# Shaping a nanobody to a charged loop with a nonpolar centre

The site on this DUF393 domain-containing protein, from a Flavobacteriaceae bacterium, posed a mixed chemical problem. A loop displayed proline and isoleucine beside two aspartates, with lysines nearby. Covering nonpolar groups is generally favorable, but stripping water from neighboring charges costs energy unless they find new partners.

The binder was a nanobody, and each mutant was compared with the best design so far, called the template. All structures and binding effects were computed rather than measured, and may be mistaken.

Target sequence: MNKVYYDDKCVVCHSGITYLKKKHPKSNIEFFEISRLDDPIPYSKAIIGEFETNKFKGFDTIIILLRKLGYKKLSVIIGIPVLKQFFSILYYIFAQLIRPLLPKREV

Starting template: DVQLQASGGGSVQAGGSLRLSCVASQNISSFEAIGWYRQVPGSQRERVALIYDGGNLYAGSVEGRFTISRDNAKNSIYLQMNNLKPEDSAVYYCRAYYDGYYWGQGTQVTVSS

In silico complex, binder last:
């Protein structure tokens, strides 16, 4: 049971997930466009991952997603504590400050 | 707490229009999300329209016919419903998210063929 919820009205987010879906068509990960949800609010601030029974948010979701898609060396490198903290801050800046200013896709 | 008062429902012929209003007890500019839901007896409430950080969302069945809007000066949220169909008949509820979810009382919309 592996689920990823993402902002499909964001061009950057949609493009990134679309690329990963095309490169990994046999993955056991379901990707959910939050614009299709009855209530997108719990998923609207950052990418959310439900992997097995655990929920993850933001850059933590990105690390686990990449590992499950086969990017093992990359996921280890970006998971090193100093680097993880650095990229978590960068992701936070993107998700909270930059993403709201980007043009929205029509769905 | 947040109190929401919905109004503007009524009976209309198919193809007609109605405008629902929802007045909040506090400044709606502080709300993280505001939307309209509807419920047909025996079914769960479904999202009709929503304003939130990701922009405006509409149910597929109402896209192009319904428009959600807000007027911060009047603390009001509106749902303009055009080209109404009998399947749009339901009790309509406004909902806000501020520090939790808050619901207004329902307003009945009935569309006859």
């Amino acid at each position: 049971m592996n689920k990823v919820y993402y902002d499909d009205k964001c061009v950057v987010c949609h493009s990134g997930i679309t690329y990963l879906k095309k490169k990994h068509p046999k993955s056991n990960i379901e990707f959910f466009e939050i614009s299709r949800l009855d209530d997108p609010i719990p998923y609207s601030k950052a990418i959310i991952g439900e992997f097995e029974t655990n929920k993850f948010k933001g850059f933590d979701t990105i690390i686990i997603l990449l590992r499950k898609l086969g990017y093992k060396k990359l996921s280890v490198i970006i998971g090193i504590p100093v680097l993880k903290q650095f990229f978590s801050i960068l992701y936070y800046i993107f998700a909270q400050l930059i993403r709201p200013l980007l043009p929205k896709r029509e769905v | 707490d947040v109190q929401l008062q919905a109004s503007g429902g009524g009976s209309v012929q198919a193809g007609g229009s109605l405008r629902l209003s929802c007045v909040a007890s506090q400044n709606i500019s502080s709300f993280e999300a505001i939307g309209w839901y509807r419920q047909v007896p025996g079914s769960q409430r479904e999202r009709v329209a929503l304003i939130y950080d990701g922009g405006n969302l509409y149910a597929g069945s109402v896209e192009g016919r319904f428009t959600i809007s807000r007027d911060n000066a009047k603390n009001s949220i509106y749902l303009q419903m055009n080209n109404l169909k009998p399947e749009d008949s339901a009790v309509y509820y406004c909902r806000a998210y501020y520090d939790g979810y808050y619901w207004g009382q329902g307003t009945q919309v009935t569309v006859s063929s």

Numbering runs sequentially along each chain, not by an antibody scheme.

## The central loop and its flanks

The first mutant carried L50R, replacing a CDR2 leucine that rested on target P40. Its predicted binding was far weaker than the template's. No reliable pose emerged, but a long, charged side chain probably suited the proline ring poorly.

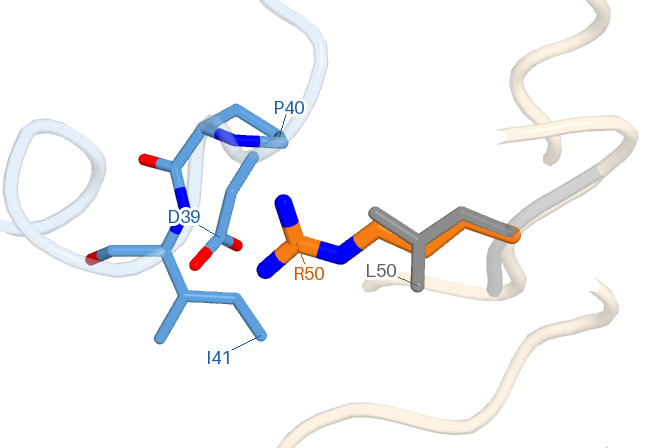
L50R overlaid on the template's pose, with the old side chain gray, the new one orange, and target D39, P40 and I41 blue. Only one of the repeated predictions is pictured each time, with dashes for its possible hydrogen bonds; the description keeps to bonds found in a majority of the models.

The next mutant combined D53N, L57Y, R95Y and Y101L. Binder D53 had paired with target K45 and L57 had touched target S35, while R95 and Y101 held target D39 by a salt bridge and a hydrogen bond. In silico, these edits lowered affinity greatly. The pose was uncertain, and losing both charge pairs was a plausible cause.

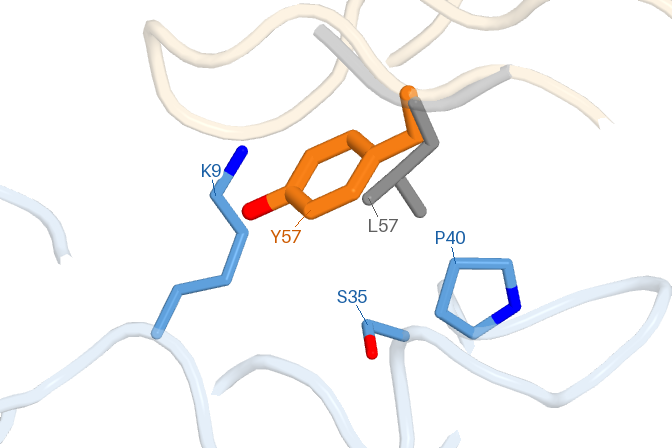
L57Y overlaid on the template's pose near target K9, S35 and P40.

Y97S removed a CDR3 ring that lay against target I41. With it, the modelled binder appeared to bind far less tightly. It could not be placed with confidence, and serine was presumably too small and polar to cover the isoleucine.

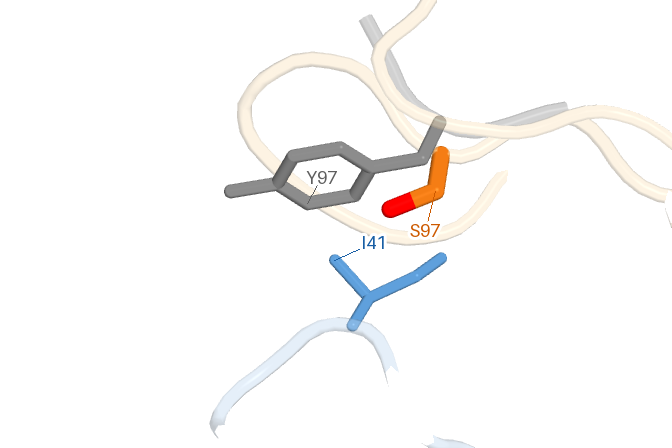
Y97S overlaid on the template's pose beside target I41.

A33L, Y52E, R95K and Y101R together changed an alanine on target I41, a tyrosine on target P40 and S44, and both partners of target D39. The prediction was a much looser binder. Without a dependable pose, no single edit could be blamed.

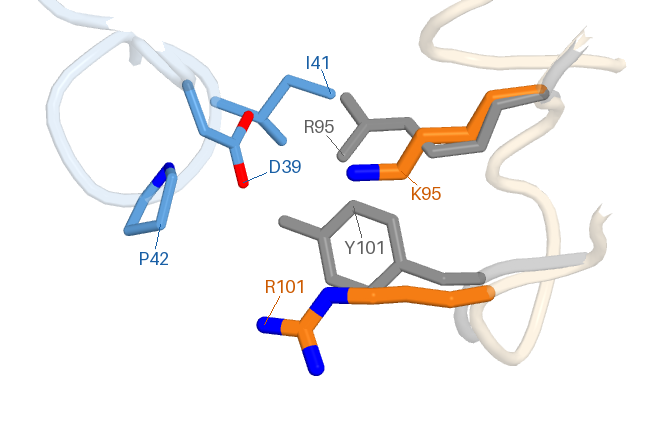
Y101R and R95K overlaid on the template's pose near target D39, I41 and P42.

In CDR1, E32Q and A33M altered a glutamate paired with target K45 and the alanine on target I41. The pair was predicted to be roughly neutral for binding and was not kept. Binder Q32 only grazed target I41 and K45, while binder M33 and, newly, Y52 lay against that isoleucine. Added nonpolar contact may have offset the lost salt bridge.

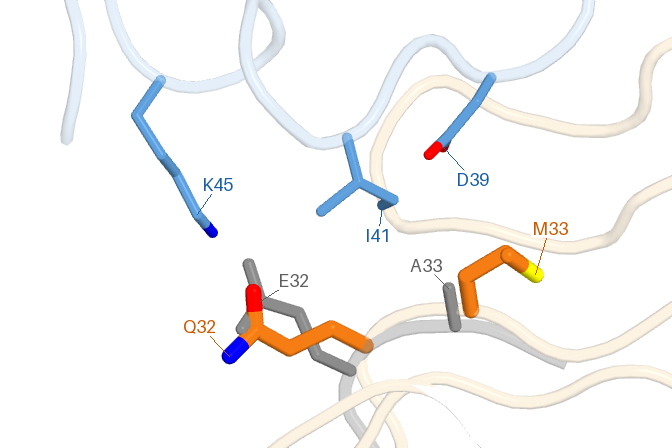
A33M and E32Q with target D39, I41 and K45.

R95N and Y101T shortened both CDR3 partners of target D39. This change sharply decreased computed affinity. No trustworthy pose remained, perhaps because short, neutral side chains could neither reach the carboxylate nor balance its charge.

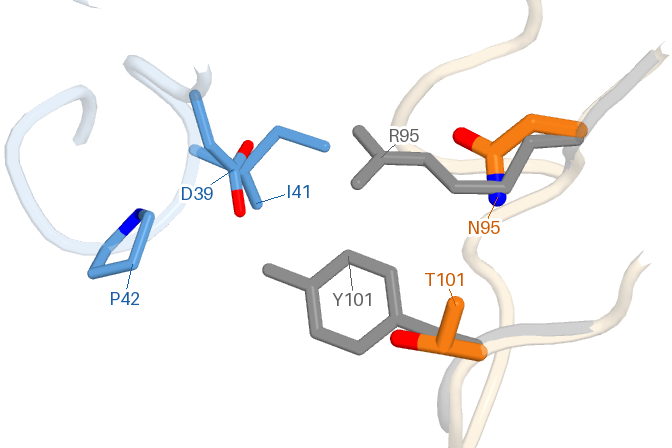
Y101T and R95N overlaid on the template's pose near target D39, I41 and P42.

Another mutant joined A33S, L50R, D53Y and L57Y, at positions that met target I41, P40, K45 and S35, respectively. Its modelled binding was far weaker than the template's. The new contacts were unresolved, though L50R, already damaging alone, might have sufficed.

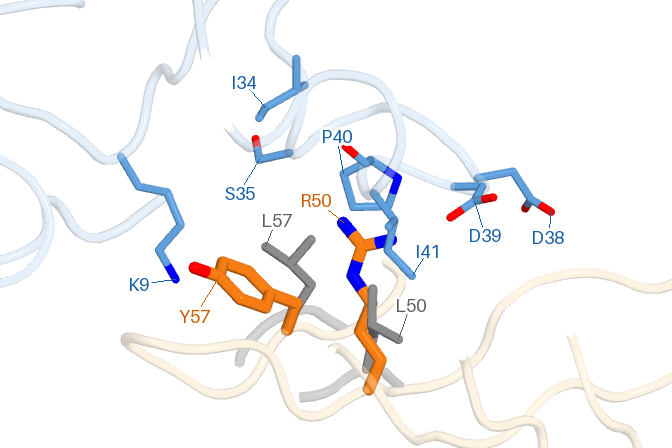
L57Y and L50R overlaid on the template's pose near target K9, S35 and the loop around P40.

E32D, L50F, Y52W and D53Y changed both acidic partners of target K45 and both residues covering target P40. In silico, affinity fell. The binder's placement was doubtful, but the larger rings may have crowded CDR2.

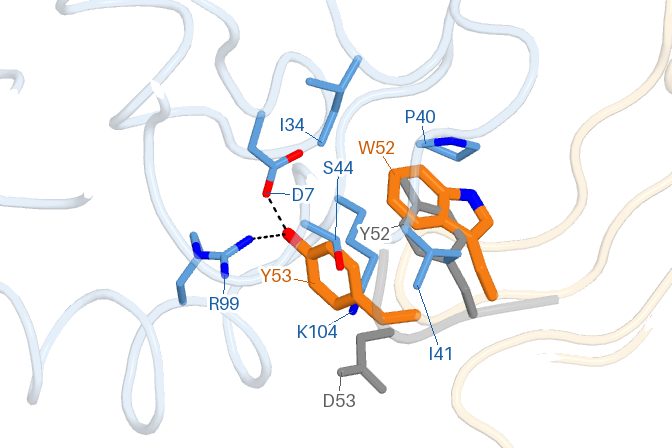
Y52W and D53Y with target residues including I34, P40, I41 and S44.

A33S alone added a hydroxyl to the alanine touching target I41. The binder appeared to hold less tightly in the prediction. No convincing pose resulted, and burying a polar group against isoleucine was the likely cost.

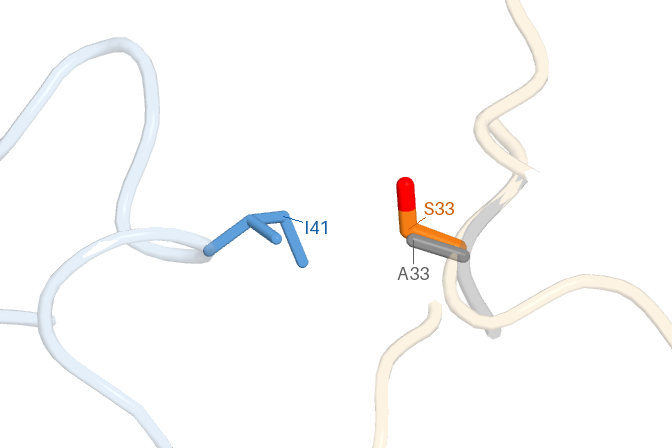
A33S beside target I41.

## CDR2 and the surrounding lysines

E32Q and A33M, at the contacts with target K45 and I41, returned alongside D53E and Y98K. Binder D53 had also paired with target K45, whereas Y98 had no lasting contact. The prediction was a tighter binder, and this mutant became the template.

Binder E53 kept the salt bridge, Q32 only brushed target I41, and M33 and Y52 both covered it. Since the CDR1 pair had been neutral, the gain presumably involved D53E, Y98K or both. The contacts did not explain it, and binder K98 found no steady partner.

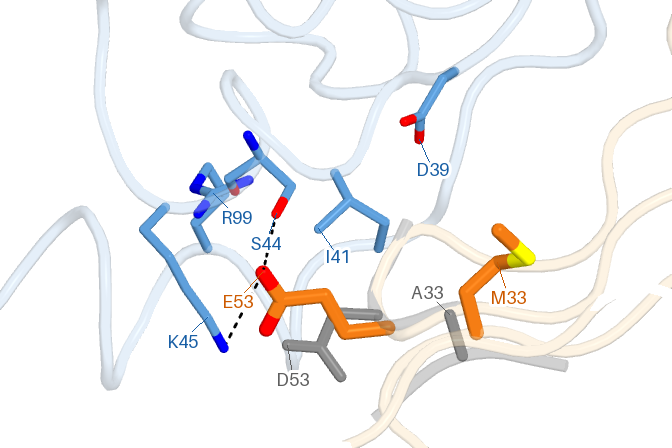
D53E and A33M with target residues including I41, S44 and K45.

Q32Y, M33S, E53K and G54K replaced two neighbors of target I41, the partner of target K45, and a glycine that skimmed target K9 and K104. The set was predicted to be highly detrimental to binding. The pose was unreliable, but the new lysines may have repelled the target's, and serine had already fared poorly at binder position 33.

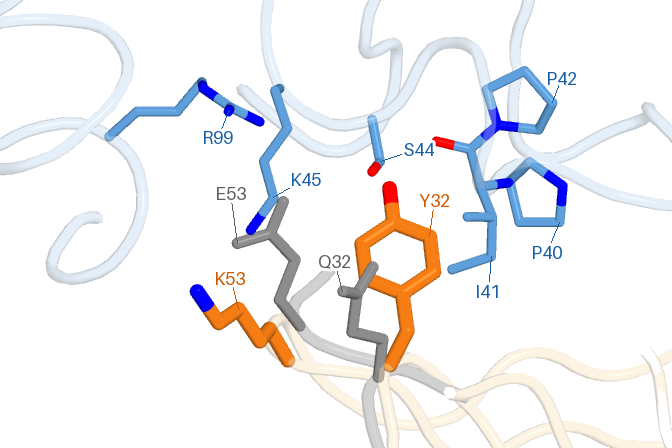
E53K and Q32Y overlaid on the template's pose near target I41, S44 and K45.

L50I moved the branch point of the side chain on target P40. The change left computed affinity about the same, so the template stood. Isoleucine still met the proline, suggesting that either aliphatic shape fitted where arginine had not.

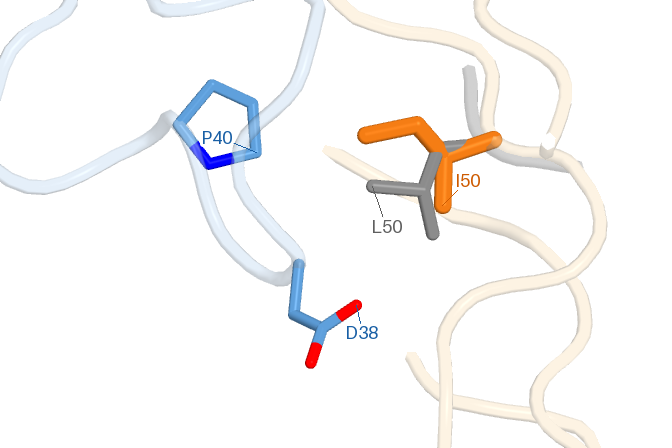
L50I with target D38 and P40.

G55R replaced a CDR2 glycine that scarcely reached target K9. This mutant's predicted binding was far stronger than the template's, and it became the new template.

The arginine lay along target K9, K104 and R105 and hydrogen-bonded to the backbone of the latter two. Binder Q32 now met target I41 and hydrogen-bonded to target S44, and binder Y52 reached target I34, although binder E53 lost its bridge to target K45. A cation among basic residues might seem unpromising, but arginine can donate hydrogen bonds to backbone carbonyls and lay its methylenes against other long side chains. Those interactions probably outweighed the repulsion.

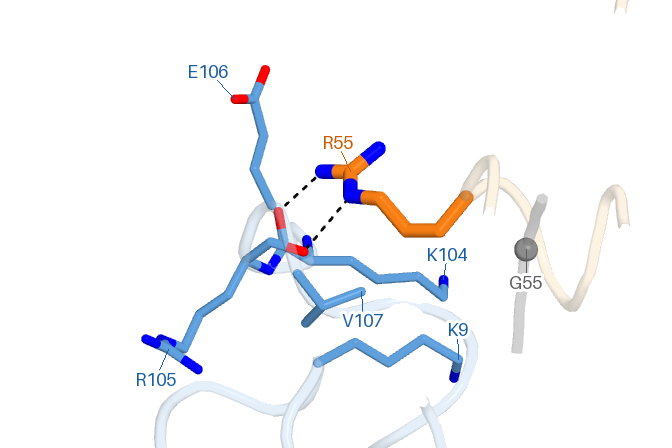
G55R with target K9, K104, R105, E106 and V107.

## Around the proline and isoleucines

M33E and Y52Q changed the methionine on target I41 and the ring that now spanned target K9, I34, P40, I41 and S44. In silico, affinity dropped steeply. No clear pose survived, plausibly because polar groups now faced a largely nonpolar patch.

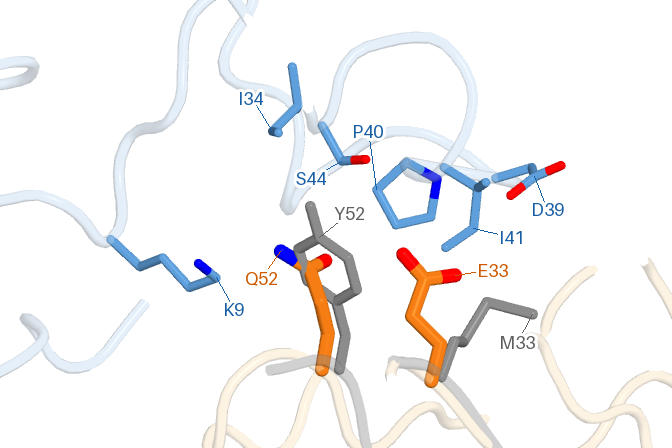
Y52Q and M33E overlaid on the template's pose near target I34, P40 and I41.

L50I and Y52F altered the leucine on target P40 and that same broadly contacting ring. With both edits, the modelled binder appeared to bind more tightly, and it became the template. Both positions kept their partners, so the contacts offered no clear explanation. Shedding the hydroxyl may have eased burial of the ring, since L50I had been neutral on an earlier template, but Y52F was never tested alone.

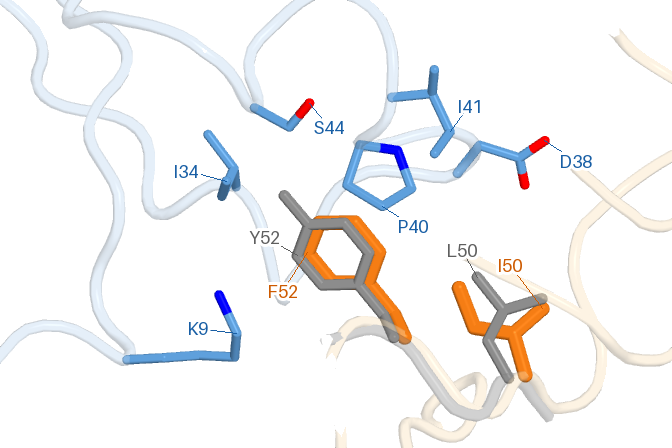
Y52F and L50I with target residues including K9, I34, P40, I41 and S44.

## The target's C-terminal tail

E53Q and R55N removed two CDR2 charges. In this template, binder E53 paired with target K9 while lying near the like-charged target D7. Binder R55 touched target K9, K104, E106 and V107 and hydrogen-bonded to the tail's backbone. The prediction was a far looser binder.

Binder Q53 only brushed target S44 and K104, and N55 retained just target K9. Asparagine was probably too short to reach the tail, though the lost salt bridge may also have mattered.

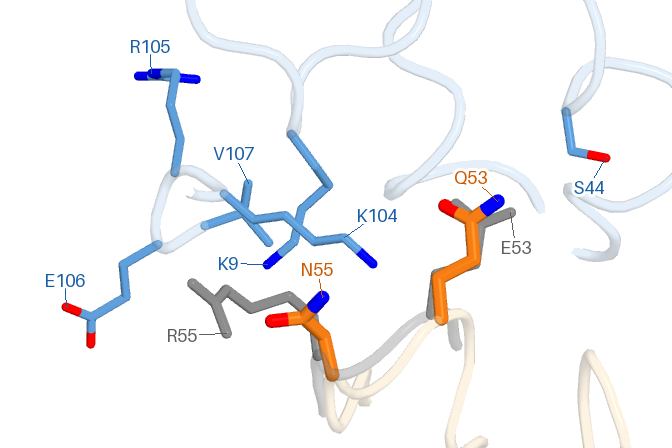
R55N and E53Q with target K9, S44 and K104 through V107.

## The interface as a whole

The best design carried E32Q, A33M, L50I, Y52F, D53E, G55R and Y98K. It had a confidently modelled interface and was predicted to bind far better than the start.

Final sequence: DVQLQASGGGSVQAGGSLRLSCVASQNISSFQMIGWYRQVPGSQRERVAIIFEGRNLYAGSVEGRFTISRDNAKNSIYLQMNNLKPEDSAVYYCRAYKDGYYWGQGTQVTVSS

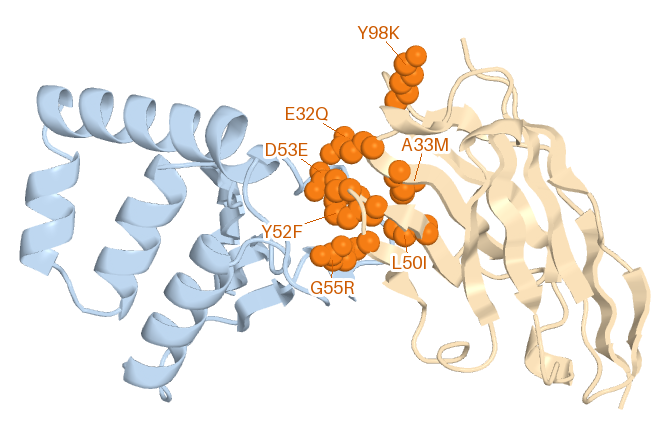
The final complex, with the target pale blue, the binder pale orange and side chains that differ from the start as orange spheres.

The predictions favored a nonpolar cover over target P40 and I41: leucine or isoleucine at binder position 50, methionine or alanine at 33, phenylalanine or tyrosine at 52, and tyrosine at 97. Around it, they favored binder R95 and Y101 against target D39 and an acid at binder position 53, although these were only edited in combinations. Framework Y37 and R47 hydrogen-bonded to the target backbone and were never varied. The clearest single gain came from arginine at binder position 55, long enough to reach the backbone of the target's tail.

The predictions disfavored serine at binder position 33 or 97 and arginine at 50. They also disfavored combinations that made the cover polar, filled CDR2 with larger rings, replaced the partners of target D39, or removed the charges at binder positions 53 and 55.